# Side-chain substitutions in a nanobody against a DUF503 domain-containing protein

An aspartate near the end of a helix was the most distinctive residue of the site on the target, a DUF503 domain-containing protein. In the starting model, side chains from all three CDR loops of the nanobody binder converged on it.

Target sequence: MKGLALEVELIIQESFSLKDKRRVLKSILDKSRAKYNVAAAEVSEQEILNRAVLAFSSVSNQYGQCERVLRSVIHLIDDQYQVEIVRIVWTEF

Starting nanobody sequence: QLQLVESGGGLVQAGGSMRLSCAASRNIIPYRMGWHRQAPGKQRELVAKIHETNAKDADSVKGRFTISRDNTKNTVYLQMNSLKVEDTAVYYCAAILLLPPERYWGQGTQVTVSS

The two are predicted to dock like this:
């Protein structure tokens, strides 16, 4: 079994309230799960209005397949949301 | 190193239009390109971004600003229409790689909108 995890730190433009932030993050997490079948959660910076850290993971028999799936999540976030990706961290497990 | 040089800023009356240019020192095809702005006393904010032909503007400028790119000239543009005094800021060009994450900034160009 091969597993790959991804942490993505975001700046959320246009976040004027915690409700606005939560709406954007829920959309990202839900769409990522639905389209790419990844595990997903907000994992840090919950108290910071315009920032968040999201985590995603994928499992397969090859790291290359895990990486391809998680790269697709990165592109979905950047292409479909008015957010700025400022840090990406990969972890093998 | 990728270098970015903005031009086209200046003084414009409210309701007017202006086009900013960002010339890159190297091929921009691998990069996601964007424009940011910073008004005095405020944080820098994303105004528009483009990846290939997929362009997206911020809600604060919705429908008034259009980002485009010309890969043959290694240049990115920001067309700004219906300018408001609130659009007064220093405008910065950015080039971004996501994998691995790298970010390059220009020096900025001043845009001043007067009533």
């Amino acid at each position: 079994m091969k597993g790959l995890a991804l942490e993505v730190e975001l700046i959320i433009q246009e976040s004027f309230s915690l409700k606005d932030k939560r709406r954007v993050l829920k959309s990202i997490l839900d769409k990522s799960r639905a389209k790419y079948n990844v595990a997903a959660a907000e994992v840090s910076e919950q108290e910071i209005l315009n920032r968040a850290v999201l985590a995603f993971s994928s499992v397969s028999n090859q790291y290359g397949q895990c990486e391809r799936v998680l790269r697709s999540v990165i592109h979905l976030i950047d292409d479909q949301y008015q957010v700025e990706i400022v840090r990406i961290v990969w972890t093998e497990f | 190193q990728l270098q970015l040089v903005e031009s086209g800023g200046g003084l414009v009356q409210a309701g007017g239009s202006m086009r900013l240019s960002c010339a890159a020192s190297r091929n921009i095809i691998p990069y996601r390109m964007g424009w940011h702005r910073q008004a005095p006393g405020k944080q820098r904010e994303l105004v528009a971004k483009i990846h290939e032909t997929n362009a997206k503007d911020a809600d604060s400028v919705k429908g008034r600003f259009t980002i485009s790119r010309d890969n043959t000239k290694n240049t990115v543009y920001l067309q700004m229409n219906s300018l408001k005094v609130e659009d007064t800021a220093v405008y910065y060009c950015a080039a971004i790689l996501l994998l691995p994450p790298e970010r390059y900034w220009g020096q900025g160009t001043q845009v001043t909108v007067s009533s």

All structures and outcomes described here were computed from predicted interfaces, not measured. Numbering is sequential along each chain and follows no antibody scheme.

That aspartate, Asp78, shared its target helix with Arg71, Ile74, His75, Asp79 and Gln80. The target chain continued through a loop at Tyr81 and Gln82 into a strand spanning Val83 to Ile88. Each variant carried two substitutions in the binder and was compared with the baseline, the best design up to that point.

## Contacts along the helix and strand

His51Tyr + Lys56Asn, both in CDR2, came out behind the starting design in the prediction. His51 had formed a hydrogen bond with target Asp79, and Lys56 had rested against target Gln80. The variant could not be placed reliably on the target. A longer tyrosine may have been unable to keep the histidine's bond, though either substitution could have been responsible.

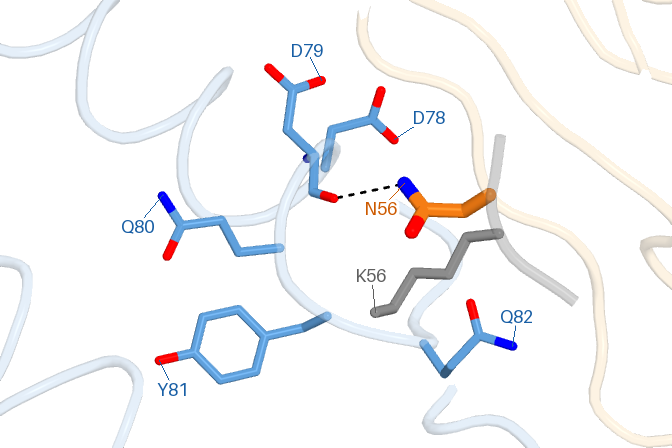
Lys56Asn beside target Asp78 to Gln82, with the old side chain in gray, the new one in orange and target residues in blue. Here and below, any dashes link polar atoms that lie close in one sampled model; some don't hold up in repeat predictions, and the text doesn't count them.

With Arg32Lys + Arg103Ile, the design fell behind the baseline. In CDR1, Arg32 had made salt bridges with target Asp78 and Asp79 and a hydrogen bond with His75. In CDR3, Arg103 had paired with target Glu84 and bonded to the Ile85 backbone. No dependable pose emerged. Lysine keeps the charge but lacks arginine's broad array of hydrogen-bond donors, while isoleucine offers neither.

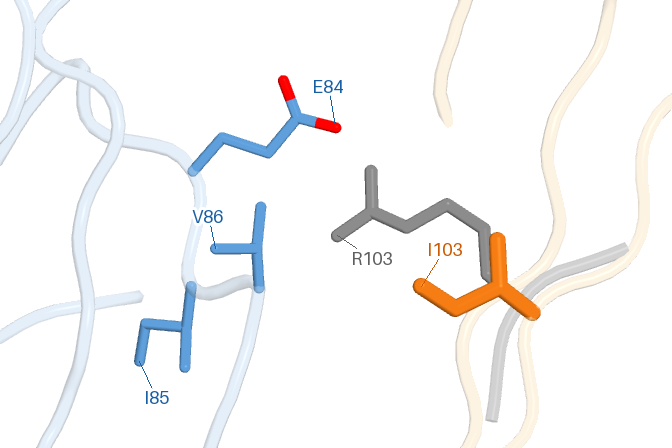
Arg103Ile, laid onto the earlier pose, with target Glu84, Ile85 and Val86.

Arg32Gln + Asp57Tyr also came out behind, with its position on the target uncertain. Neutral glutamine could not replace the salt bridges from Arg32 to the two target aspartates, whereas Asp57 in CDR2 had only grazed target Gln82. Loss of the positive charge was a plausible but unisolated cause.

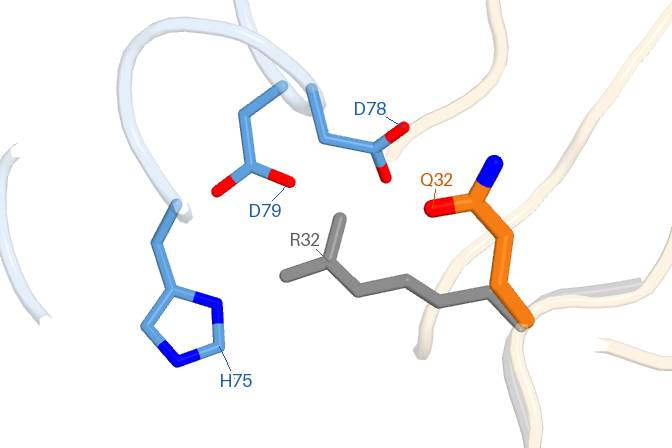
Arg32Gln, laid onto the earlier pose, with target His75, Asp78 and Asp79.

The CDR3 pair Leu98Ser + Leu99Phe finished behind in the prediction. Leu98 had lain against target Ile74, Asp78 and Ile85, and Leu99 against target Arg71, Ile74 and Trp90. Small, polar serine would cover less of this partly hydrophobic surface, and a rigid phenyl ring might fit it poorly, but the model was too uncertain to show either effect.

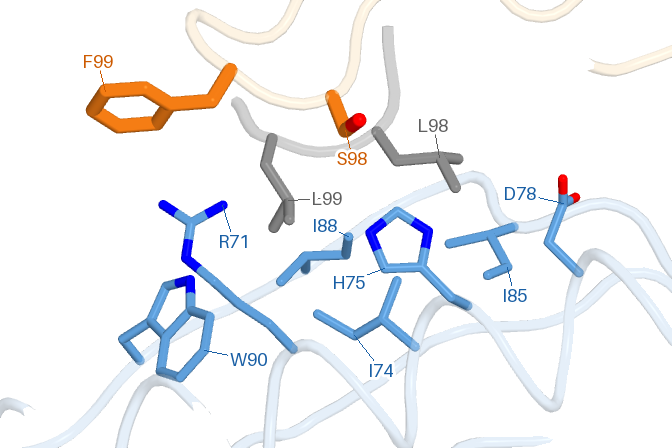
Leu98Ser + Leu99Phe on the earlier pose, with target residues including Arg71, Ile74, Ile85 and Trp90.

For His51Tyr + Arg103Gln, the prediction again put the variant behind, and it yielded no trustworthy complex. The substitutions removed the histidine that bonded to target Asp79 and the charge that paired with target Glu84. Glutamine can still donate hydrogen bonds, but it is shorter than arginine and may not have reached the strand.

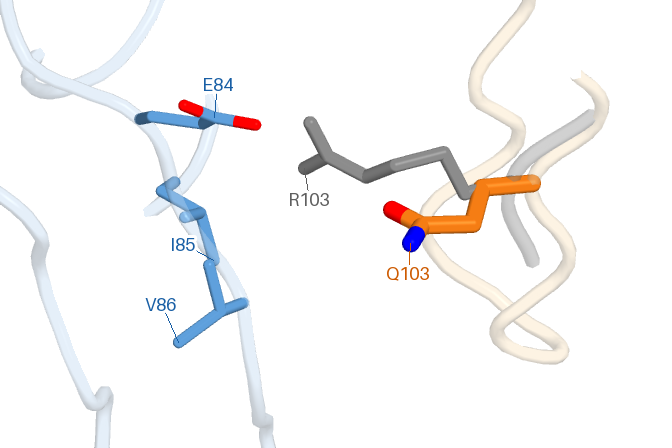
Arg103Gln on the earlier pose, beside target Glu84, Ile85 and Val86.

His51Asn + Lys56Tyr came out behind as well. Nothing reliable could be said about what replaced the contacts with target Asp79 and Gln80. Asparagine can mimic some of histidine's hydrogen bonding over a shorter reach, while tyrosine puts a bulky ring in place of a flexible chain. Either might have disturbed the fit at the helix end.

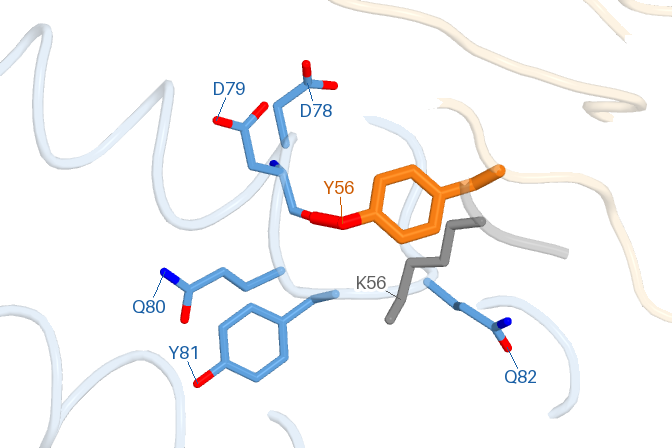
Lys56Tyr with target residues Asp78 to Gln82.

Lys49His + Leu99Ser trailed the baseline in the prediction. Lys49 in CDR2 had formed a salt bridge with target Asp78 and hydrogen bonds to the backbone of Asp78, Tyr81 and Val83. Histidine, shorter and mostly neutral, seemed ill suited to this cluster of oxygens, and serine would give up much of the packing of Leu99. The variant had no well-defined pose in which to check this.

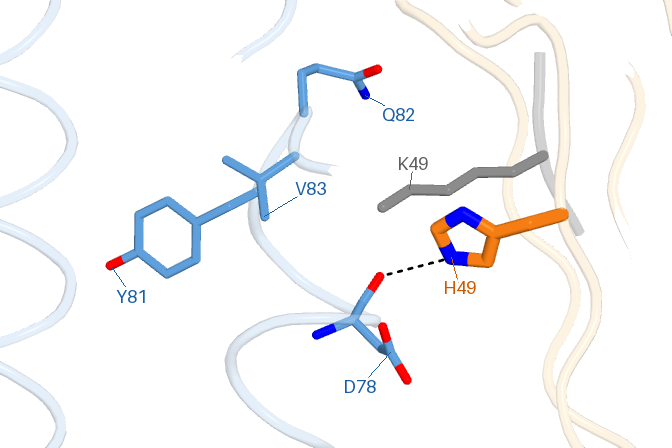
Lys49His with target Asp78, Tyr81, Gln82 and Val83.

## The target's Arg71 patch and helix end

Leu99Met + Arg103Lys came out about level with the baseline and was not kept. Methionine retained the contacts with target Arg71 and Ile74 and exchanged Trp90 for His75. Lys103 preserved the salt bridge to target Glu84 but lost the bond to the Ile85 backbone. Conserving hydrophobicity at one position and charge at the other appeared sufficient to maintain the interface.

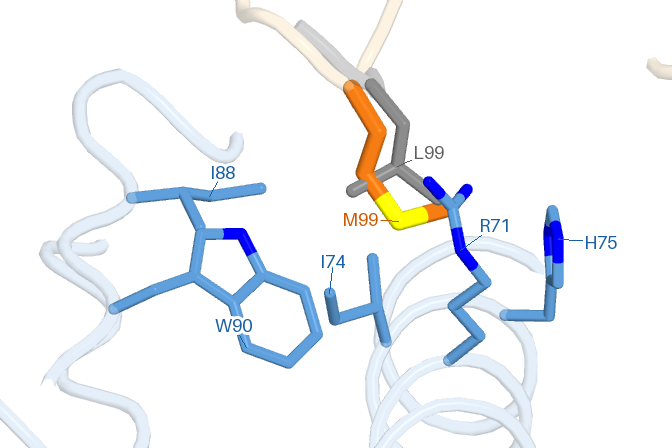
Leu99Met among target Arg71, Ile74, His75, Ile88 and Trp90.

Asn54Arg + Leu99Asp left the prediction essentially unchanged, so the starting design remained the baseline. In CDR2, Arg54 replaced a hydrogen bond to the target Asp79 backbone with a salt bridge to its side chain. Asp99 paired with target Arg71, touched Ile88 and hydrogen-bonded to Trp90, while binder Pro101 gained contact with target Val86. The new charge pairs may only have offset the lost backbone bond and leucine packing.

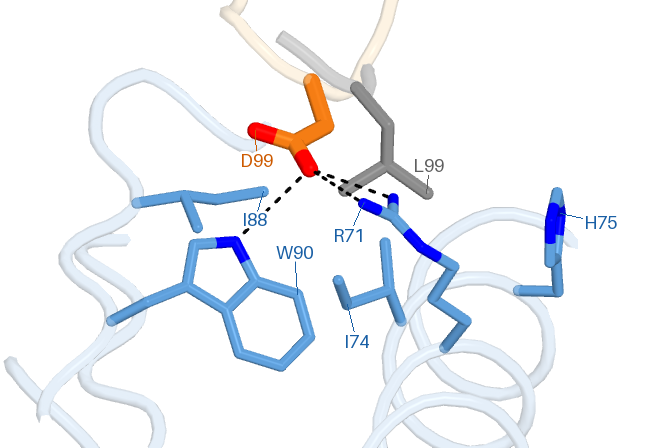
Leu99Asp among target Arg71, Ile74, His75, Ile88 and Trp90.

Lys56Tyr + Ala58Asp, both in CDR2, came out behind and gave no reliable binding geometry. Ala58 had lightly brushed target Glu14 and Gln82, so an aspartate there might have been repelled by the glutamate. Tyrosine again replaced the lysine that lay against target Gln80, but it was never tested alone.

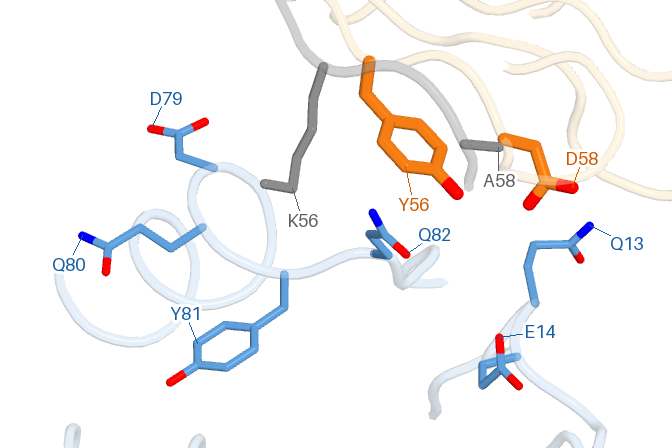
Lys56Tyr + Ala58Asp with target Gln13, Glu14 and Asp79 to Gln82.

Lys56Leu + Leu99Asp came out far ahead in the prediction and became the baseline. Leu56 settled against target Tyr81, where lysine had contacted Gln80, giving the aromatic ring a nonpolar partner. Asp99 again traded leucine's packing for a salt bridge with target Arg71, a hydrogen bond with Trp90 and contact with Ile88. Elsewhere, binder Asp59 left target Glu14 and hydrogen-bonded to Gln82, and binder Pro101 exchanged target Ile88 for Ile85. Because Asp99 had also appeared in a level variant, Leu56 probably contributed, although neither substitution was isolated.

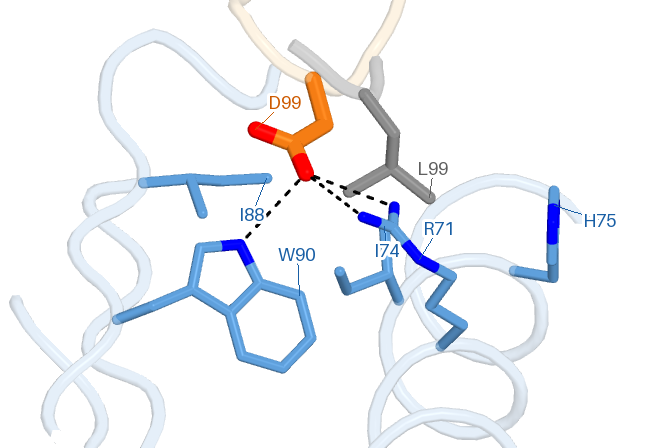
Leu99Asp shown with target Arg71, Ile74, His75, Ile88 and Trp90.

On this baseline, Leu98Glu + Asp99Lys fell far behind. The pose shifted, and Glu98 took over the contacts with target Arg71, Ile88 and Trp90, in place of leucine's packing against Ile74 and Asp78. Lys99 sat near the like charge of target Arg71. Despite some new contacts elsewhere, binder Arg32 lost its hydrogen bond to target His75 and its salt bridge to Asp79. Moving the acid by one position may have pulled the binder out of register.

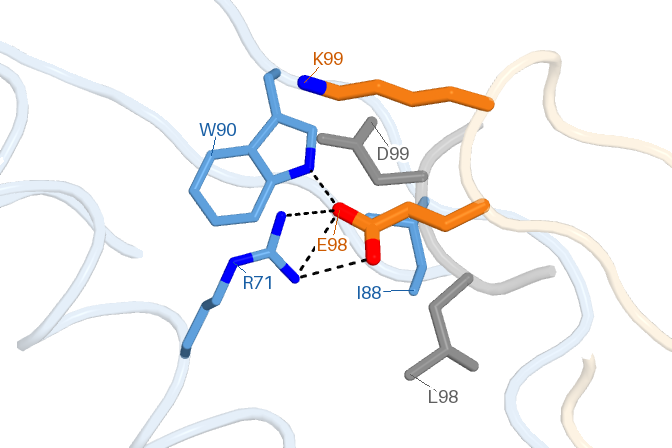
Leu98Glu + Asp99Lys with target Arg71, Ile88 and Trp90, the old binder laid onto the new pose.

Asn54Gln + Leu98His also ended far behind, without a credible pose. In the baseline, Asn54 had touched target Asp79, and Leu98 had covered target Ile74 and Asp78. A polar imidazole would be a poor partner for isoleucine. Every polar replacement of Leu98 was consistent with a need for hydrophobic packing, though each came with a second substitution.

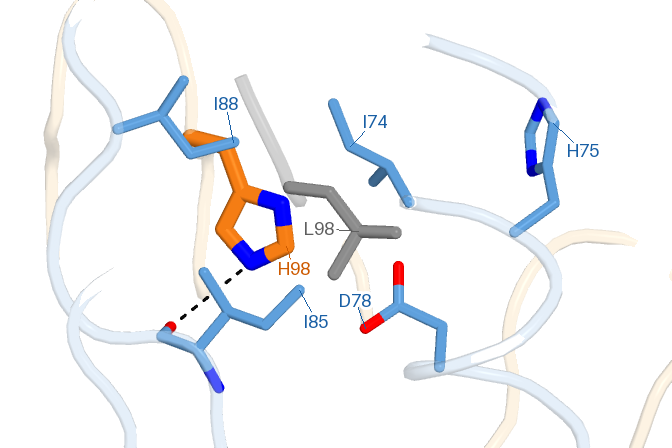
Leu98His with target Ile74, His75, Asp78, Ile85 and Ile88.

## The target's strand and aspartate pair

Ile29Asp + Pro101Phe finished about level in the prediction and was not carried forward. Position 29 in CDR1 had no stable target contact in either form. In CDR3, Phe101 kept proline's contacts with target Ile85, Val86 and Arg87 and extended them to Ile88. Binder His36 gained contact with target Glu84, while binder Asp59 moved from target Gln82 back to Glu14. These changes together brought no net gain.

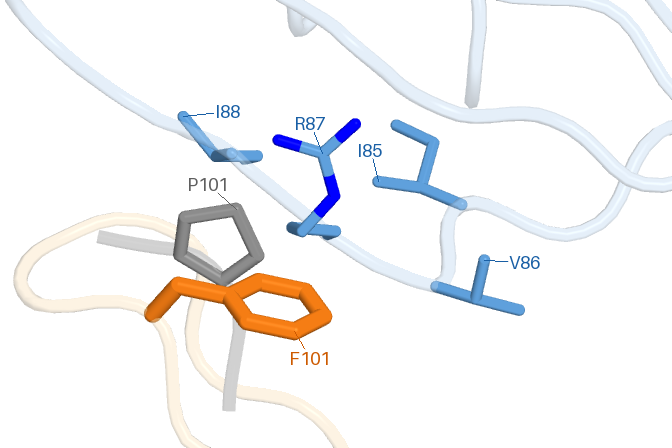
Pro101Phe with target Ile85 to Ile88, the old binder laid onto the new pose.

Arg32Asn + Arg103Ala put the design far behind the baseline, and its placement could not be resolved. Both short, neutral replacements removed salt bridges, to target Asp78 and Asp79 on the helix and to Glu84 on the strand. The binder had probably lost too much of the positive charge that complemented this acidic surface.

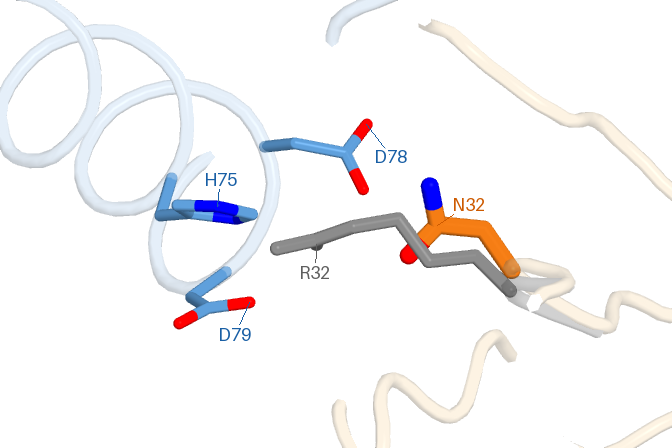
Arg32Asn on the earlier pose, beside target His75, Asp78 and Asp79.

Asp57Tyr + Pro101Phe came out ahead, and both substitutions joined the baseline. Phe101 again spanned target Ile85 to Ile88, its ring offering more nonpolar surface than proline. Tyr57, like the aspartate before it, only skimmed target Gln82. Binder His36 and Leu56 gained contacts with target Glu84 and Gln80, respectively. Binder Asp59 switched its hydrogen bonding from target Gln82 to Glu14, and binder Leu98 lost contact with target Asp78. The contacts did not clearly explain why this pair advanced when the other Phe101 variant had not.

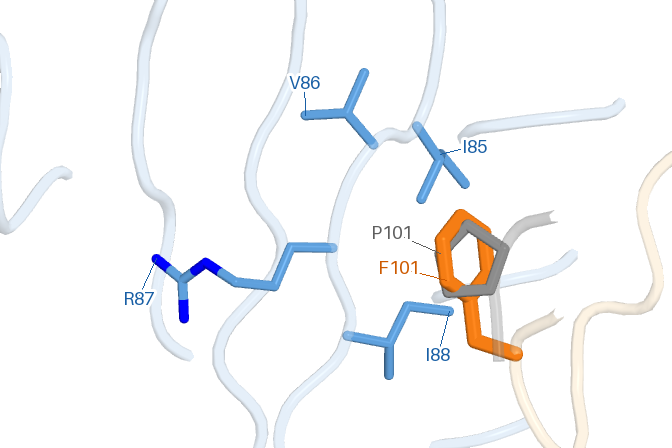
Pro101Phe beside target Ile85, Val86, Arg87 and Ile88.

With Lys49Phe + Leu56Trp, the design dropped far behind the updated baseline and had no dependable pose. Phenylalanine could supply neither the salt bridge from Lys49 to target Asp78 nor its hydrogen bonds to the target backbone. Tryptophan may also have been too large for the space that Leu56 occupied against target Gln80 and Tyr81.

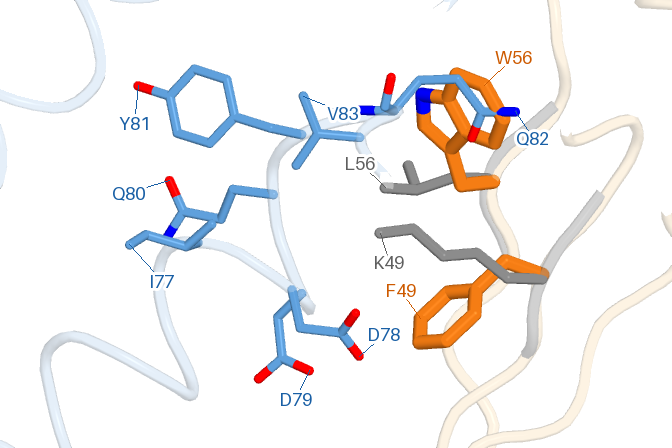
Lys49Phe + Leu56Trp, laid onto the earlier pose, with target Ile77 to Val83.

Arg32Gln + His51Ala came out far behind in the prediction. Gln32 still touched target Asp78 and Ala51 touched target Asp79, while binder Leu98 regained contact with target Asp78. However, the salt bridges to both aspartates were gone, as were the hydrogen bonds to target His75 and Asp79. Simple contact apparently could not substitute for charged and polar partners at these carboxylates.

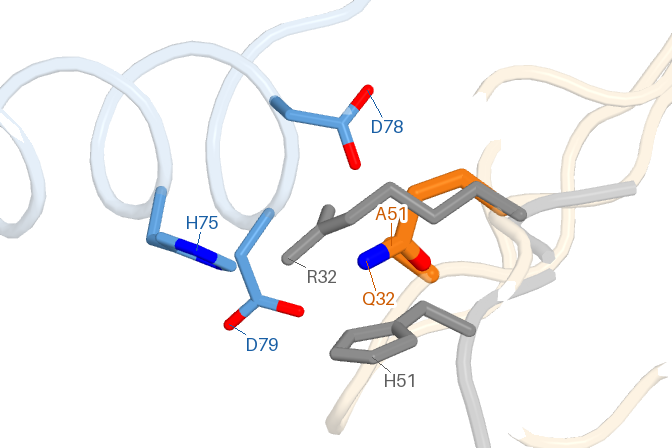
Arg32Gln + His51Ala with target His75, Asp78 and Asp79.

## The whole interface

The best design carried Lys56Leu + Asp57Tyr + Leu99Asp + Pro101Phe. It came out far ahead of the starting nanobody, and its interface was predicted with confidence.

Final sequence: QLQLVESGGGLVQAGGSMRLSCAASRNIIPYRMGWHRQAPGKQRELVAKIHETNALYADSVKGRFTISRDNTKNTVYLQMNSLKVEDTAVYYCAAILLDPFERYWGQGTQVTVSS

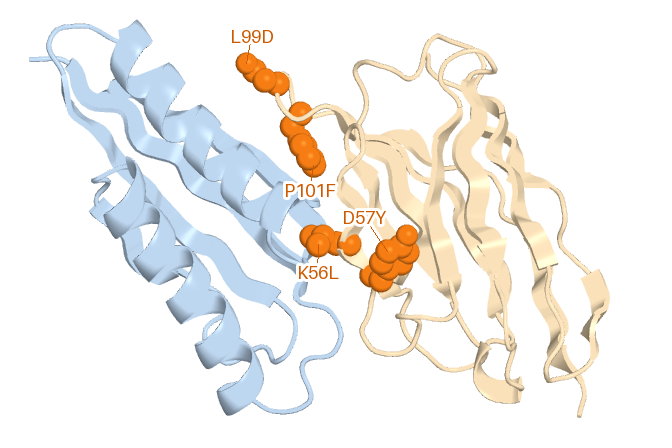
The final complex, with the target in pale blue, the binder in pale orange and the side chains that differ from the start as orange spheres.

The predictions favored a binder that met the target's acidic residues with positive charges and hydrogen-bond donors. Binder Arg32 bridged target Asp78 and Asp79, binder Lys49 engaged target Asp78 and the nearby backbone, and binder His51 and Asn54 bonded to target Asp79. Binder Arg103 and framework Arg44 paired with target Glu84, and lysine appeared tolerable at position 103.

Around this polar core, the favored binder side chains were mostly hydrophobic: leucine at 56 against target Gln80 and Tyr81, leucine at 98 against target Ile74 and His75, and phenylalanine at 101 along the strand. Position 99 accepted leucine, methionine or aspartate, and in the final model the aspartate paired with target Arg71 despite the nearby Glu67. Binder Tyr57 had no clear contact role.

Since substitutions came in pairs, these individual preferences remained inferences. The predictions argued against neutralizing binder positions 32, 49 or 103, replacing His51, placing a large aromatic at 56 or a polar residue at 98, and pointing a positive charge from position 99 toward target Arg71.